Interviewer: The target is the ABM domain of human N-terminal EF-hand calcium-binding protein 2: QLVRQEMAVCPEQLSEFLDSLRQYLRGTTGVRNCFHITAVRLSDGFTFVIYEFWETEEAWKRHLQSPLCKAFRHVKVDTLSQPEALSRIL

The starting antibody Fv, with VH and VL each numbered sequentially, is: VH: QVQLVQSGAEVKKPGASVKVSCKASGYSSTPAYIHWVRQAPGQGLEWMGRISLYFGIPKYAPRLQDRVTMTRDTSTSTVYMELSSLRSEDTAVYYCARNLSRRGDYWGQGTTVTVSS VL: DVVMTQSPLSLPVTLGQPASISCKSSQSLLYSDGKTFLNWFQQRPGQSPRRLIYWVSNRASGVPDRFSGSGSGTDFTLKISRVEAEDVGVYYCMQVSFDEITFGQGTRLEIK

Here is the predicted structure of the unmutated complex.
Amino acid sequence: QLVRQEMAVCPEQLSEFLDSLRQYLRGTTGVRNCFHITAVRLSDGFTFVIYEFWETEEAWKRHLQSPLCKAFRHVKVDTLSQPEALSRIL
Amino acid sequence: QVQLVQSGAEVKKPGASVKVSCKASGYSSTPAYIHWVRQAPGQGLEWMGRISLYFGIPKYAPRLQDRVTMTRDTSTSTVYMELSSLRSEDTAVYYCARNLSRRGDYWGQGTTVTVSS
Amino acid sequence: DVVMTQSPLSLPVTLGQPASISCKSSQSLLYSDGKTFLNWFQQRPGQSPRRLIYWVSNRASGVPDRFSGSGSGTDFTLKISRVEAEDVGVYYCMQVSFDEITFGQGTRLEIK
């Protein structure tokens, strides 16, 4: 299960977003059923893409309910200029 | 409908510490970041730092980083700012503010801290 | 550090007349996406500050249209087209950088 999250960050809140992204990546890297997670900062400097590689869709759905994911979701609400774009690929 | 309610006025002696609280209340709009700004009598605004309510990650103004500590309690939606080694020039009104960087122009009512011998 | 310098620091104005406040930054506030995160705050006597203007020229909710902001790069201006009694207070510009937030020194507006 590949999950792609694209996030346009309000530039004046970049510092807040990056601090939280770092914690999200660190915490998600430790999850057993996540094979890999990486983030790419696009050339505009304010758009970020997270690629998450999950063993199963069920593992990813459990992750969505985790305190870590919920915490990051609250940060996204406050720091993104528009709702994130999420896509899933087998 | 977000409100930020701060703890009451404090009088401290030089060398002591003070811990000011800021409780966020309101449905579904609990802020992710709380900032602290202080204002000495007759002076301008000085940003002290901010903390993530949900991750507990602080960032401090460089001038204050050696003396300021920010913490939070997610169960009560409360953040704390503690300033140590108080001096008379730390006498000020201390404000918390929601997401000062871009939106959420909700400020606490301010907490007066007086440092006197 | 980005230093924000306001002028004047004291601004006596006759009721009904225009007022103008300058804010200069030590570095360009223009981001690579063309945006500039320059804010103006008002602090009325005895009150917490409130945001008036964000992104150089956008009025915050509930701010009268007699307030306007302009500028680019390092030079920014807050204008009040007709000063009213409730406009008495101190006005601050504020910038947001990656490492910190900094305010100008403040401009005290008074009715003469």
């Amino acid at each position: 299960q590949l999950v792609r999250q694209e996030m346009a960050v309000c530039p004046e809140q970049l510092s807040e977003f990056l601090d939280s992204l770092r914690q999200y990546l660190r915490g998600t890297t430790g999850v057993r059923n996540c094979f890999h997670i990486t983030a790419v900062r696009l050339s505009d400097g304010f758009t970020f893409v997270i690629y998450e590689f999950w063993e199963t869709e069920e593992a990813w759905k459990r992750h969505l309910q985790s305190p870590l994911c919920k915490a990051f979701r609250h940060v996204k609400v406050d720091t993104l200029s528009q709702p994130e774009a999420l896509s899933r690929i087998l | 409908q977000v409100q930020l309610v701060q703890s009451g006025a404090e009088v401290k002696k030089p060398g002591a510490s003070v811990k000011v609280s800021c409780k966020a209340s309101g449905y579904s709009s609990t802020p992710a970041y709380i900032h602290w700004v202080r204002q000495a009598p007759g002076q301008g605004l000085e940003w002290m730092g901010r903390i993530s309510l949900y991750f507990g990650i602080p960032k401090y103004a460089p001038r204050l980083q050696d003396r300021v500590t920010m913490t939070r309690d997610t169960s009560t939606s409360t953040v704390y700012m503690e300033l140590s080694s108080l001096r008379s020039e730390d006498t000020a009104v201390y404000y918390c503010a929601r997401n000062l960087s871009r939106r959420g122009d909700y400020w606490g009512q301010g907490t007066t801290v007086t440092v006197s011998s | 550090d980005v230093v924000m310098t306001q002028s004047p620091l004291s601004l006596p104005v006759t009721l009904g007349q225009p007022a103008s406040i300058s804010c200069k930054s030590s570095q360009s506030l223009l981001y690579s996406d063309g945006k500039t995160f320059l804010n103006w705050f008002q602090q009325r006597p005895g009150q917490s500050p409130r945001r008036l203007i964000y992104w150089v020229s956008n009025r915050a909710s509930g701010v009268p249209d007699r307030f306007s902001g302009s500028g680019s790069g390092t030079d920014f201006t807050l204008k009040i087209s007709r000063v009213e009694a409730e406009d008495v207070g101190v006005y601050y510009c504020m910038q947001v950088s990656f490492d910190e937030i900094t305010f100008g020194q403040g401009t005290r507006l008074e009715i003469k």

Designer: Every structure here, and every gain, loss or lack of change in binding, is computed rather than measured.

Interviewer: The first trial changes VH tyrosine 54 to asparagine and VH phenylalanine 55 to tryptophan. What is the effect on affinity?

Designer: The starting design has no reliable placement on the target, so neither old residue has contacts to describe. No effect on predicted affinity is discernible. The variant is just as hard to place, and the start remains the running best.

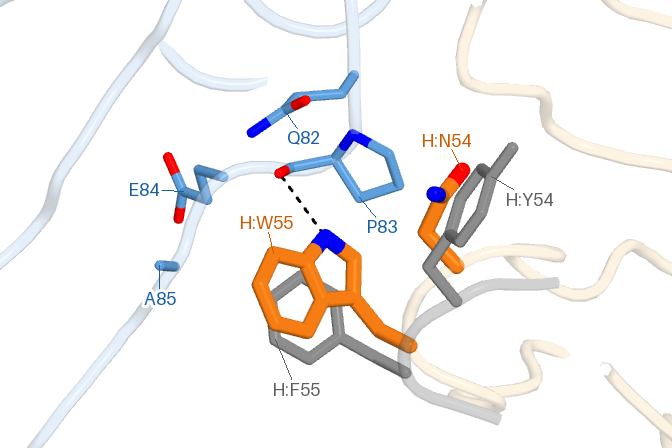
VH tyrosine 54 to asparagine and phenylalanine 55 to tryptophan near target Gln82 to Ala85, with the old binder overlaid on the new pose, old side chains gray, new ones orange and target residues blue. Each close-up shows one of several predicted models, with close polar atoms joined by dashes; the discussion ignores those that don't recur across predictions.

Interviewer: Is VH phenylalanine 55 to tryptophan alone an upgrade or a downgrade?

Designer: Neither; the prediction is a sideways move. The larger ring still leaves the binder without a convincing pose.

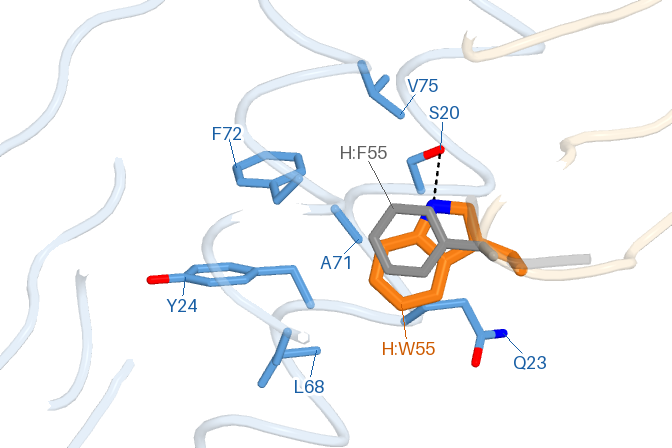
VH phenylalanine 55 to tryptophan, with target Gln23, Leu68, Phe72 and Val75.

Interviewer: Is binding diminished with VH tyrosine 33 to histidine and VH phenylalanine 55 to methionine?

Designer: No, predicted binding is as poor as before. With no trustworthy contacts for either version, I can't say why.

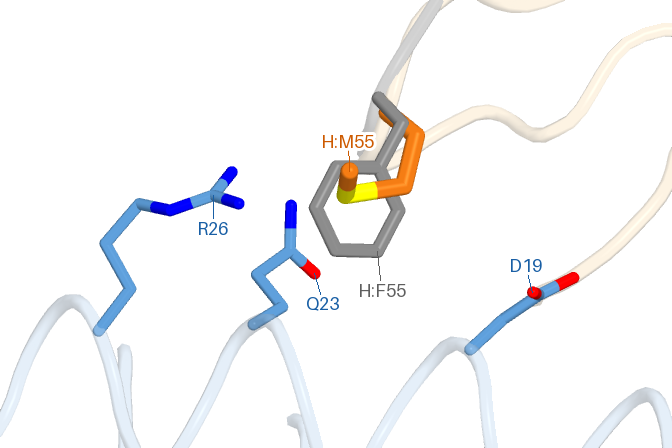
VH phenylalanine 55 to methionine near target Asp19, Gln23 and Arg26, with the old binder overlaid.

Interviewer: Do VL serine 32 to glycine and VL phenylalanine 37 to leucine make a stronger binder?

Designer: Yes, it is predicted to be far stronger, and a credible pose emerges. In CDR-L1, VL Leu37 rests against target Pro11 and Glu12, while VL Gly32 grazes target Phe46. Leucine may fit where the ring was too bulky, and glycine may let the loop bend, but their contributions can't be separated. This becomes the running best.

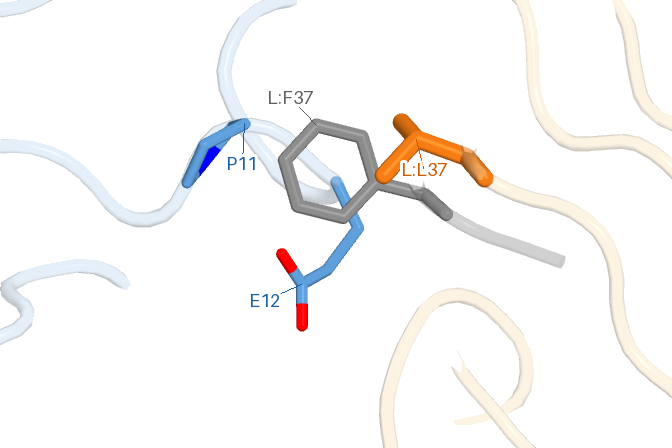
VL phenylalanine 37 to leucine, with target Pro11 and Glu12.

Interviewer: How does VH tyrosine 33 to glutamine affect affinity?

Designer: This CDR-H1 tyrosine lies against target Glu16 and Val75, hydrogen bonding to the Glu16 backbone and to target Ser20. Predicted affinity falls sharply, and the pose becomes uncertain. Glutamine can hydrogen bond, but probably can't replace the ring's reach and packing.

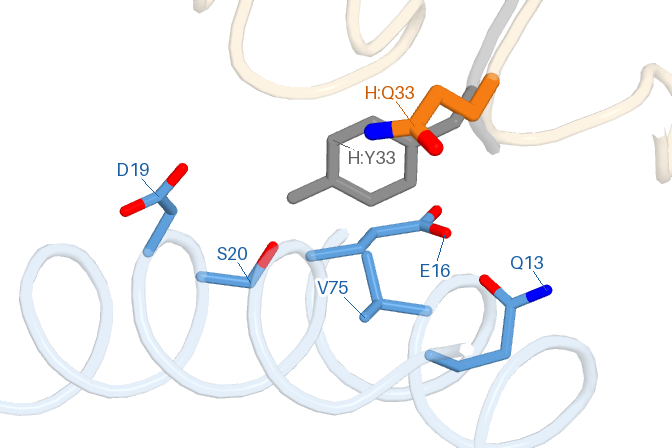
VH tyrosine 33 to glutamine, with target Glu16, Ser20 and Val75.

Interviewer: And VH tyrosine 33 to histidine: upgrade or downgrade?

Designer: The same contacts are at stake, and it is a large predicted downgrade, again with no dependable pose. A smaller ring seems insufficient, which suggests that tyrosine's length and hydroxyl matter. VH Tyr33 stays.

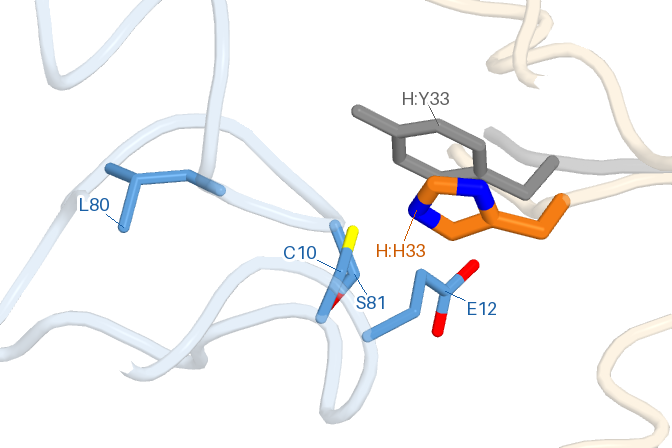
VH tyrosine 33 to histidine near target Cys10, Glu12, Leu80 and Ser81, with the old binder overlaid.

Interviewer: Does VL leucine 37 to asparagine diminish binding?

Designer: The leucine sits against target Pro11 and Glu12. Yes, modelled binding is greatly diminished, and the binder can't be placed reliably. Asparagine is similar in size but polar, so the proline ring likely favors a nonpolar neighbor.

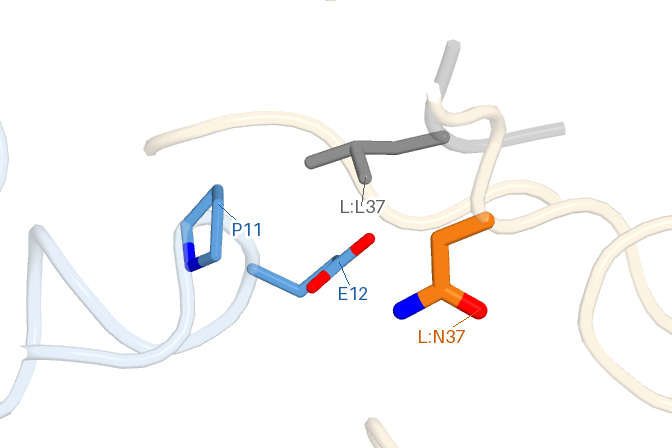
VL leucine 37 to asparagine, with target Pro11 and Glu12.

Interviewer: Is the binder stronger with VH phenylalanine 55 to serine and VL aspartate 33 to isoleucine?

Designer: The phenylalanine, in CDR-H2, nestles among target helix residues Ser20, Gln23, Leu68, Ala71, Phe72 and Val75. The aspartate touches target Phe46. No, the variant is predicted to be weaker, and its pose differs. VH Ser55 hydrogen bonds to target Asp19, and VL Ile33 makes no lasting contact. Vacating a largely hydrophobic patch is a plausible cause, though either substitution could contribute.

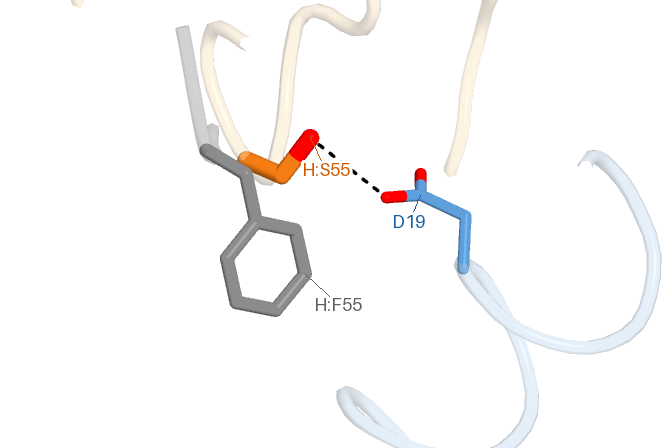
VH phenylalanine 55 to serine near target Asp19, with the old binder overlaid.

Interviewer: Evaluate VH proline 31 to isoleucine together with VL tyrosine 31 to alanine.

Designer: The proline just brushes target Asp78, while the tyrosine covers target Pro11, Leu14 and Phe46. Computed affinity decreases. VH Ile31 makes a backbone hydrogen bond to Asp78, but VL Ala31 keeps only Pro11. VL Asp33 comes close to the like-charged target Glu12, and VH Ala32 and Tyr33 lose their packing with target Val75. Lost packing and repulsion may outweigh the new bond.

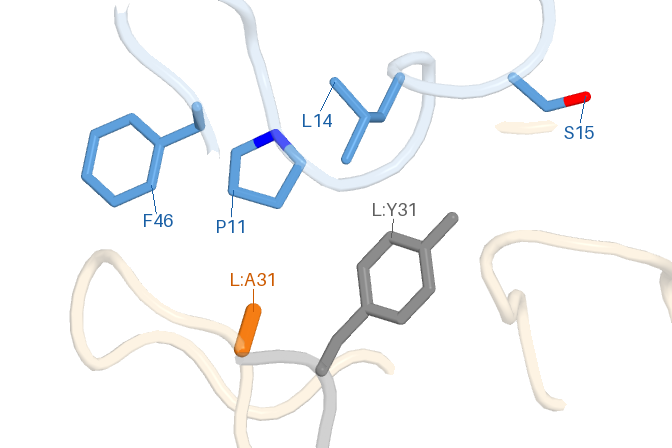
VL tyrosine 31 to alanine, with target Pro11, Leu14 and Phe46.

Interviewer: Is VH isoleucine 57 to threonine with VH serine 101 to alanine an upgrade or a downgrade?

Designer: The isoleucine contacts target Gln23. The serine, in CDR-H3, touches target Glu12 and hydrogen bonds to target Glu16. The prediction is a sideways move. VH Thr57 keeps Gln23 and adds a hydrogen bond to target Asp19, while VH Ala101 makes only glancing contacts and VH Arg50 loses its salt bridge to Asp19. Gains and losses may cancel, and the running best is unchanged.

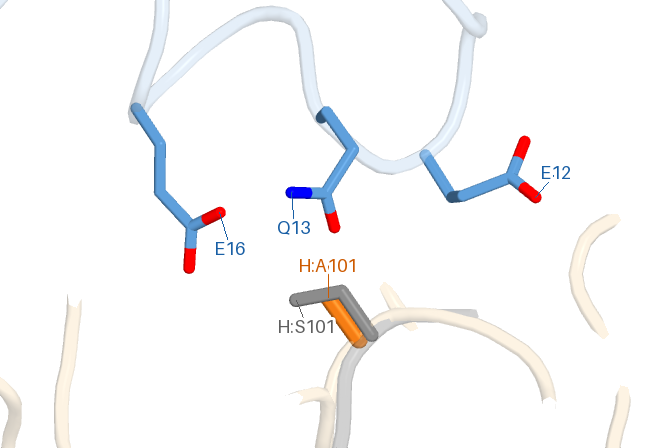
VH serine 101 to alanine, with target Glu12, Gln13 and Glu16.

Interviewer: Is binding diminished by VH proline 31 to isoleucine alone?

Designer: The proline has only its light contact with target Asp78. Yes, predicted binding is diminished. The isoleucine finds no steady partner, and neighboring VH Ala32 loses its backbone hydrogen bond to Asp78, although VH Ser29 and Thr30 gain contacts. Proline may serve mainly to shape CDR-H1.

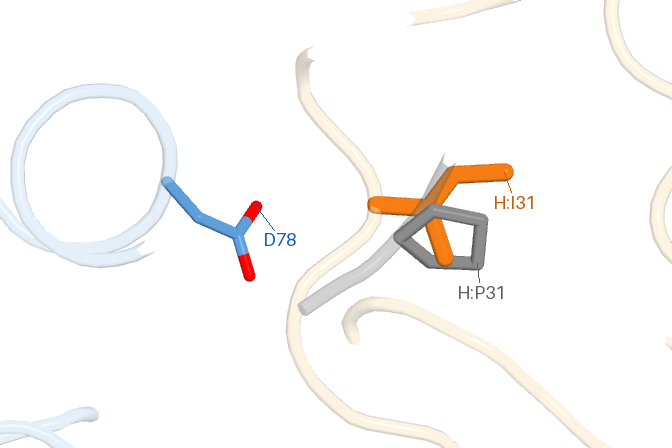
VH proline 31 to isoleucine, with target Asp78.

Interviewer: Do VL alanine 60 to aspartate and VL valine 96 to glutamate give a stronger binder?

Designer: The alanine, in CDR-L2, has no regular target contact; the valine, in CDR-L3, leans on target Glu12. No, the binder is expected to be far weaker, with no reliable pose. Glutamate beside Glu12 would plausibly be repelled, but this trial doesn't separate the two added charges.

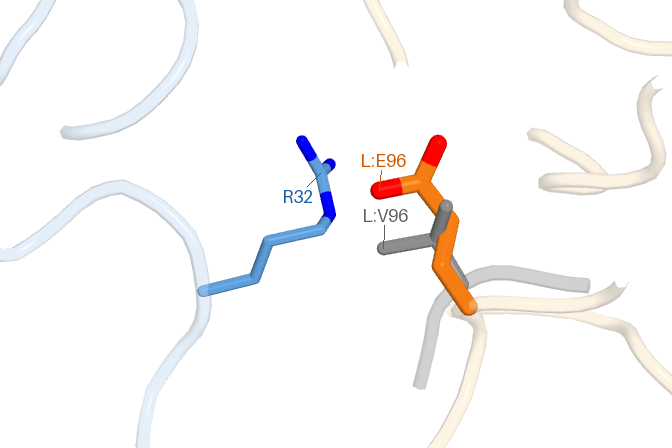
VL valine 96 to glutamate near target Arg32, with the old binder overlaid.

Interviewer: What happens to affinity with VH serine 101 to tyrosine and VL valine 96 to lysine?

Designer: Both old residues touch target Glu12, and the serine hydrogen bonds to target Glu16. Predicted affinity increases. VL Lys96 lies along Glu12, hydrogen bonds to its backbone and forms a salt bridge with Glu16. VH Tyr101 meets target Cys10, and VH Lys59 gains a salt bridge with target Asp19. A positive charge likely suits this acidic stretch, though the tyrosine may also help. Both substitutions enter the running best.

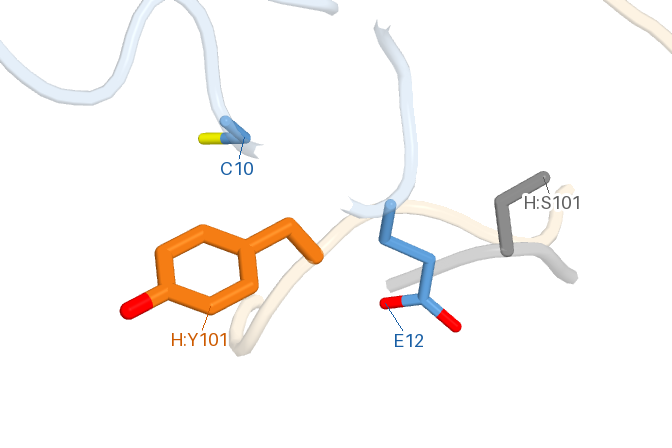
VH serine 101 to tyrosine near target Cys10 and Glu12, with the old binder overlaid.

Interviewer: Is VH isoleucine 57 to threonine by itself an upgrade or a downgrade?

Designer: The isoleucine now rests on target Asp19 and Gln23. Neither; computed binding is about the same. Threonine hydrogen bonds to Gln23, and other hydrogen bonds appear elsewhere, but VH Lys59 loses its salt bridge and VH Phe55 loses target Leu68. It looks like an even trade, and isoleucine stays.

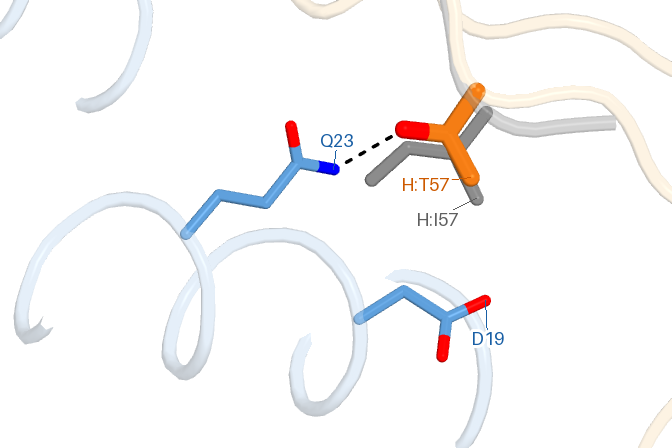
VH isoleucine 57 to threonine, with target Asp19 and Gln23.

Interviewer: Does VH alanine 32 to asparagine diminish binding?

Designer: The alanine fits against target Val75 and Asp78, with its backbone hydrogen bonded to Asp78. Yes, binding is predicted to diminish. Asparagine touches and hydrogen bonds to Asp78, but both it and VH Tyr33 lose Val75. The larger, polar side chain probably disturbs a close fit against the helix.

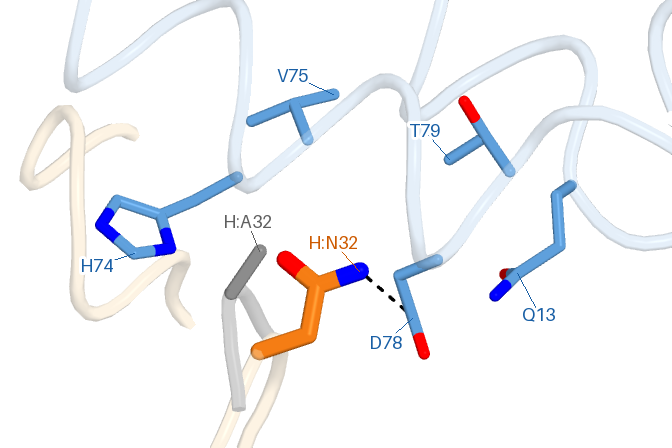
VH alanine 32 to asparagine, with target His74, Val75 and Asp78.

Interviewer: Is the VL aspartate 33 to lysine variant a stronger binder?

Designer: The aspartate lies against target Phe46. Yes, the variant is modelled as stronger. The lysine contacts target Asp44 instead, VL Tyr31 picks up Phe46, and VH Asn99 gains a backbone hydrogen bond to target Gln13. Reversing the charge near Asp44 likely helps, although no salt bridge appears. This is the new running best.

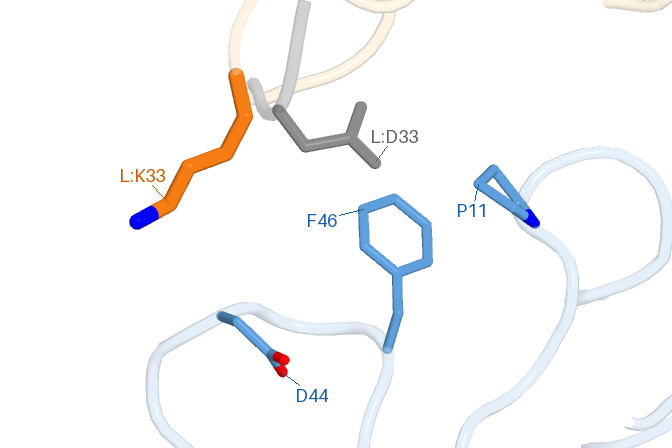
VL aspartate 33 to lysine, with target Pro11, Asp44 and Phe46.

Interviewer: Evaluate the effect of VL lysine 96 to glutamate.

Designer: The lysine holds the backbone of target Glu12 and pairs with target Glu16. Predicted affinity drops steeply, and no credible pose remains. An acid facing those two acids probably turns attraction into repulsion.

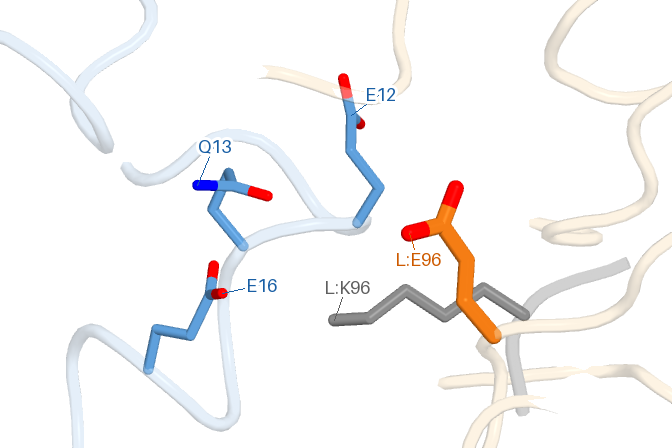
VL lysine 96 to glutamate, with target Glu12, Gln13 and Glu16.

Interviewer: On this running best, is VH proline 31 to isoleucine an upgrade or a downgrade?

Designer: The proline still only skims target Asp78. It is a predicted downgrade. Isoleucine skims it too, but the surrounding contacts rearrange: despite some gains, VH Tyr33 loses target Val75 and VH Tyr54 loses its hydrogen bond to target His74. That again suggests proline sets the loop's shape.

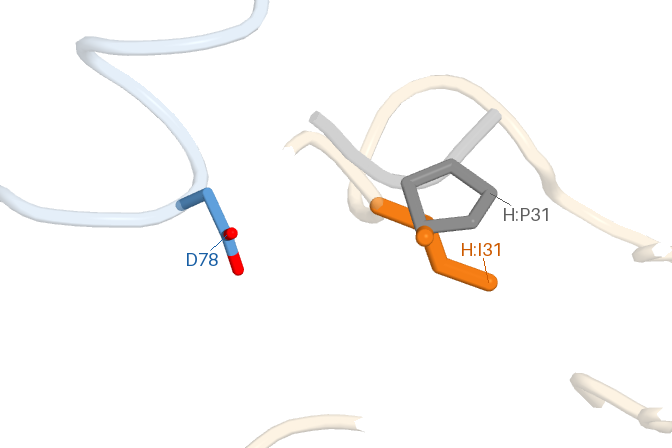
VH proline 31 to isoleucine, beside target Asp78.

Interviewer: Is binding diminished with VL lysine 35 to isoleucine and VL lysine 96 to glutamate?

Designer: VL Lys35 lies across target Pro11 and Phe46, and VL Lys96 engages target Glu12 and Glu16. Yes, predicted binding is greatly diminished. VL Ile35 keeps only Pro11, and VL Glu96 has no stable contact. The glutamate alone already causes a large predicted loss, so the isoleucine's share is unclear.

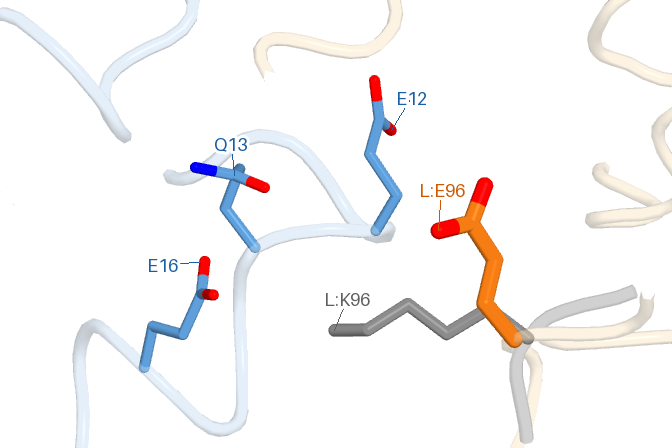
VL lysine 96 to glutamate, beside target Glu12, Gln13 and Glu16.

Interviewer: Which design is best overall?

Designer: The one carrying VH serine 101 to tyrosine and, in VL, serine 32 to glycine, aspartate 33 to lysine, phenylalanine 37 to leucine and valine 96 to lysine. It is predicted to bind far better than the start, with moderate confidence in its interface.

Its sequence is: VH: QVQLVQSGAEVKKPGASVKVSCKASGYSSTPAYIHWVRQAPGQGLEWMGRISLYFGIPKYAPRLQDRVTMTRDTSTSTVYMELSSLRSEDTAVYYCARNLYRRGDYWGQGTTVTVSS VL: DVVMTQSPLSLPVTLGQPASISCKSSQSLLYGKGKTLLNWFQQRPGQSPRRLIYWVSNRASGVPDRFSGSGSGTDFTLKISRVEAEDVGVYYCMQKSFDEITFGQGTRLEIK

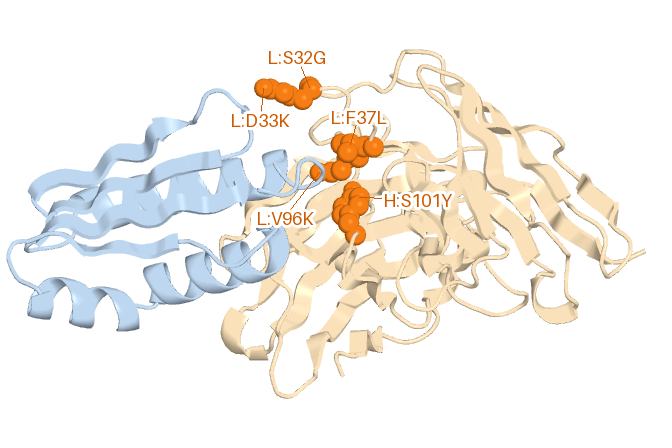
The whole final complex, with the target pale blue, the binder pale orange and side chains that differ from the start as orange spheres.

Interviewer: What does this target want from a binder?

Designer: The predictions favor positive side chains facing its acids. VL Lys96 and VH Arg50 pair with target Glu16, VH Arg50 and Lys59 with target Asp19, and VH Arg98 with target Asp78, while VL Lys33 sits by target Asp44.

They also favor aromatic packing on the helices: tyrosine at VH 33, spanning target Glu16, Ser20 and Val75, and phenylalanine at VH 55, in the patch around target Phe72. Nearby, a rigid proline at VH 31 and a small alanine at VH 32 appear to preserve the fit. On the target's loops, they favor nonpolar leucine at VL 37 against Pro11, with VL Tyr31 and Lys35 covering target Phe46. VL Gly32 and VH Tyr101 arrive only in paired substitutions, so their individual value is uncertain, and VH 57 accepts isoleucine or threonine.

The predictions argue against an acid at VL 96, a polar residue such as asparagine at VL 37, shorter replacements for VH Tyr33, and added bulk at VH 31 or 32, even when the substitution brings a new hydrogen bond.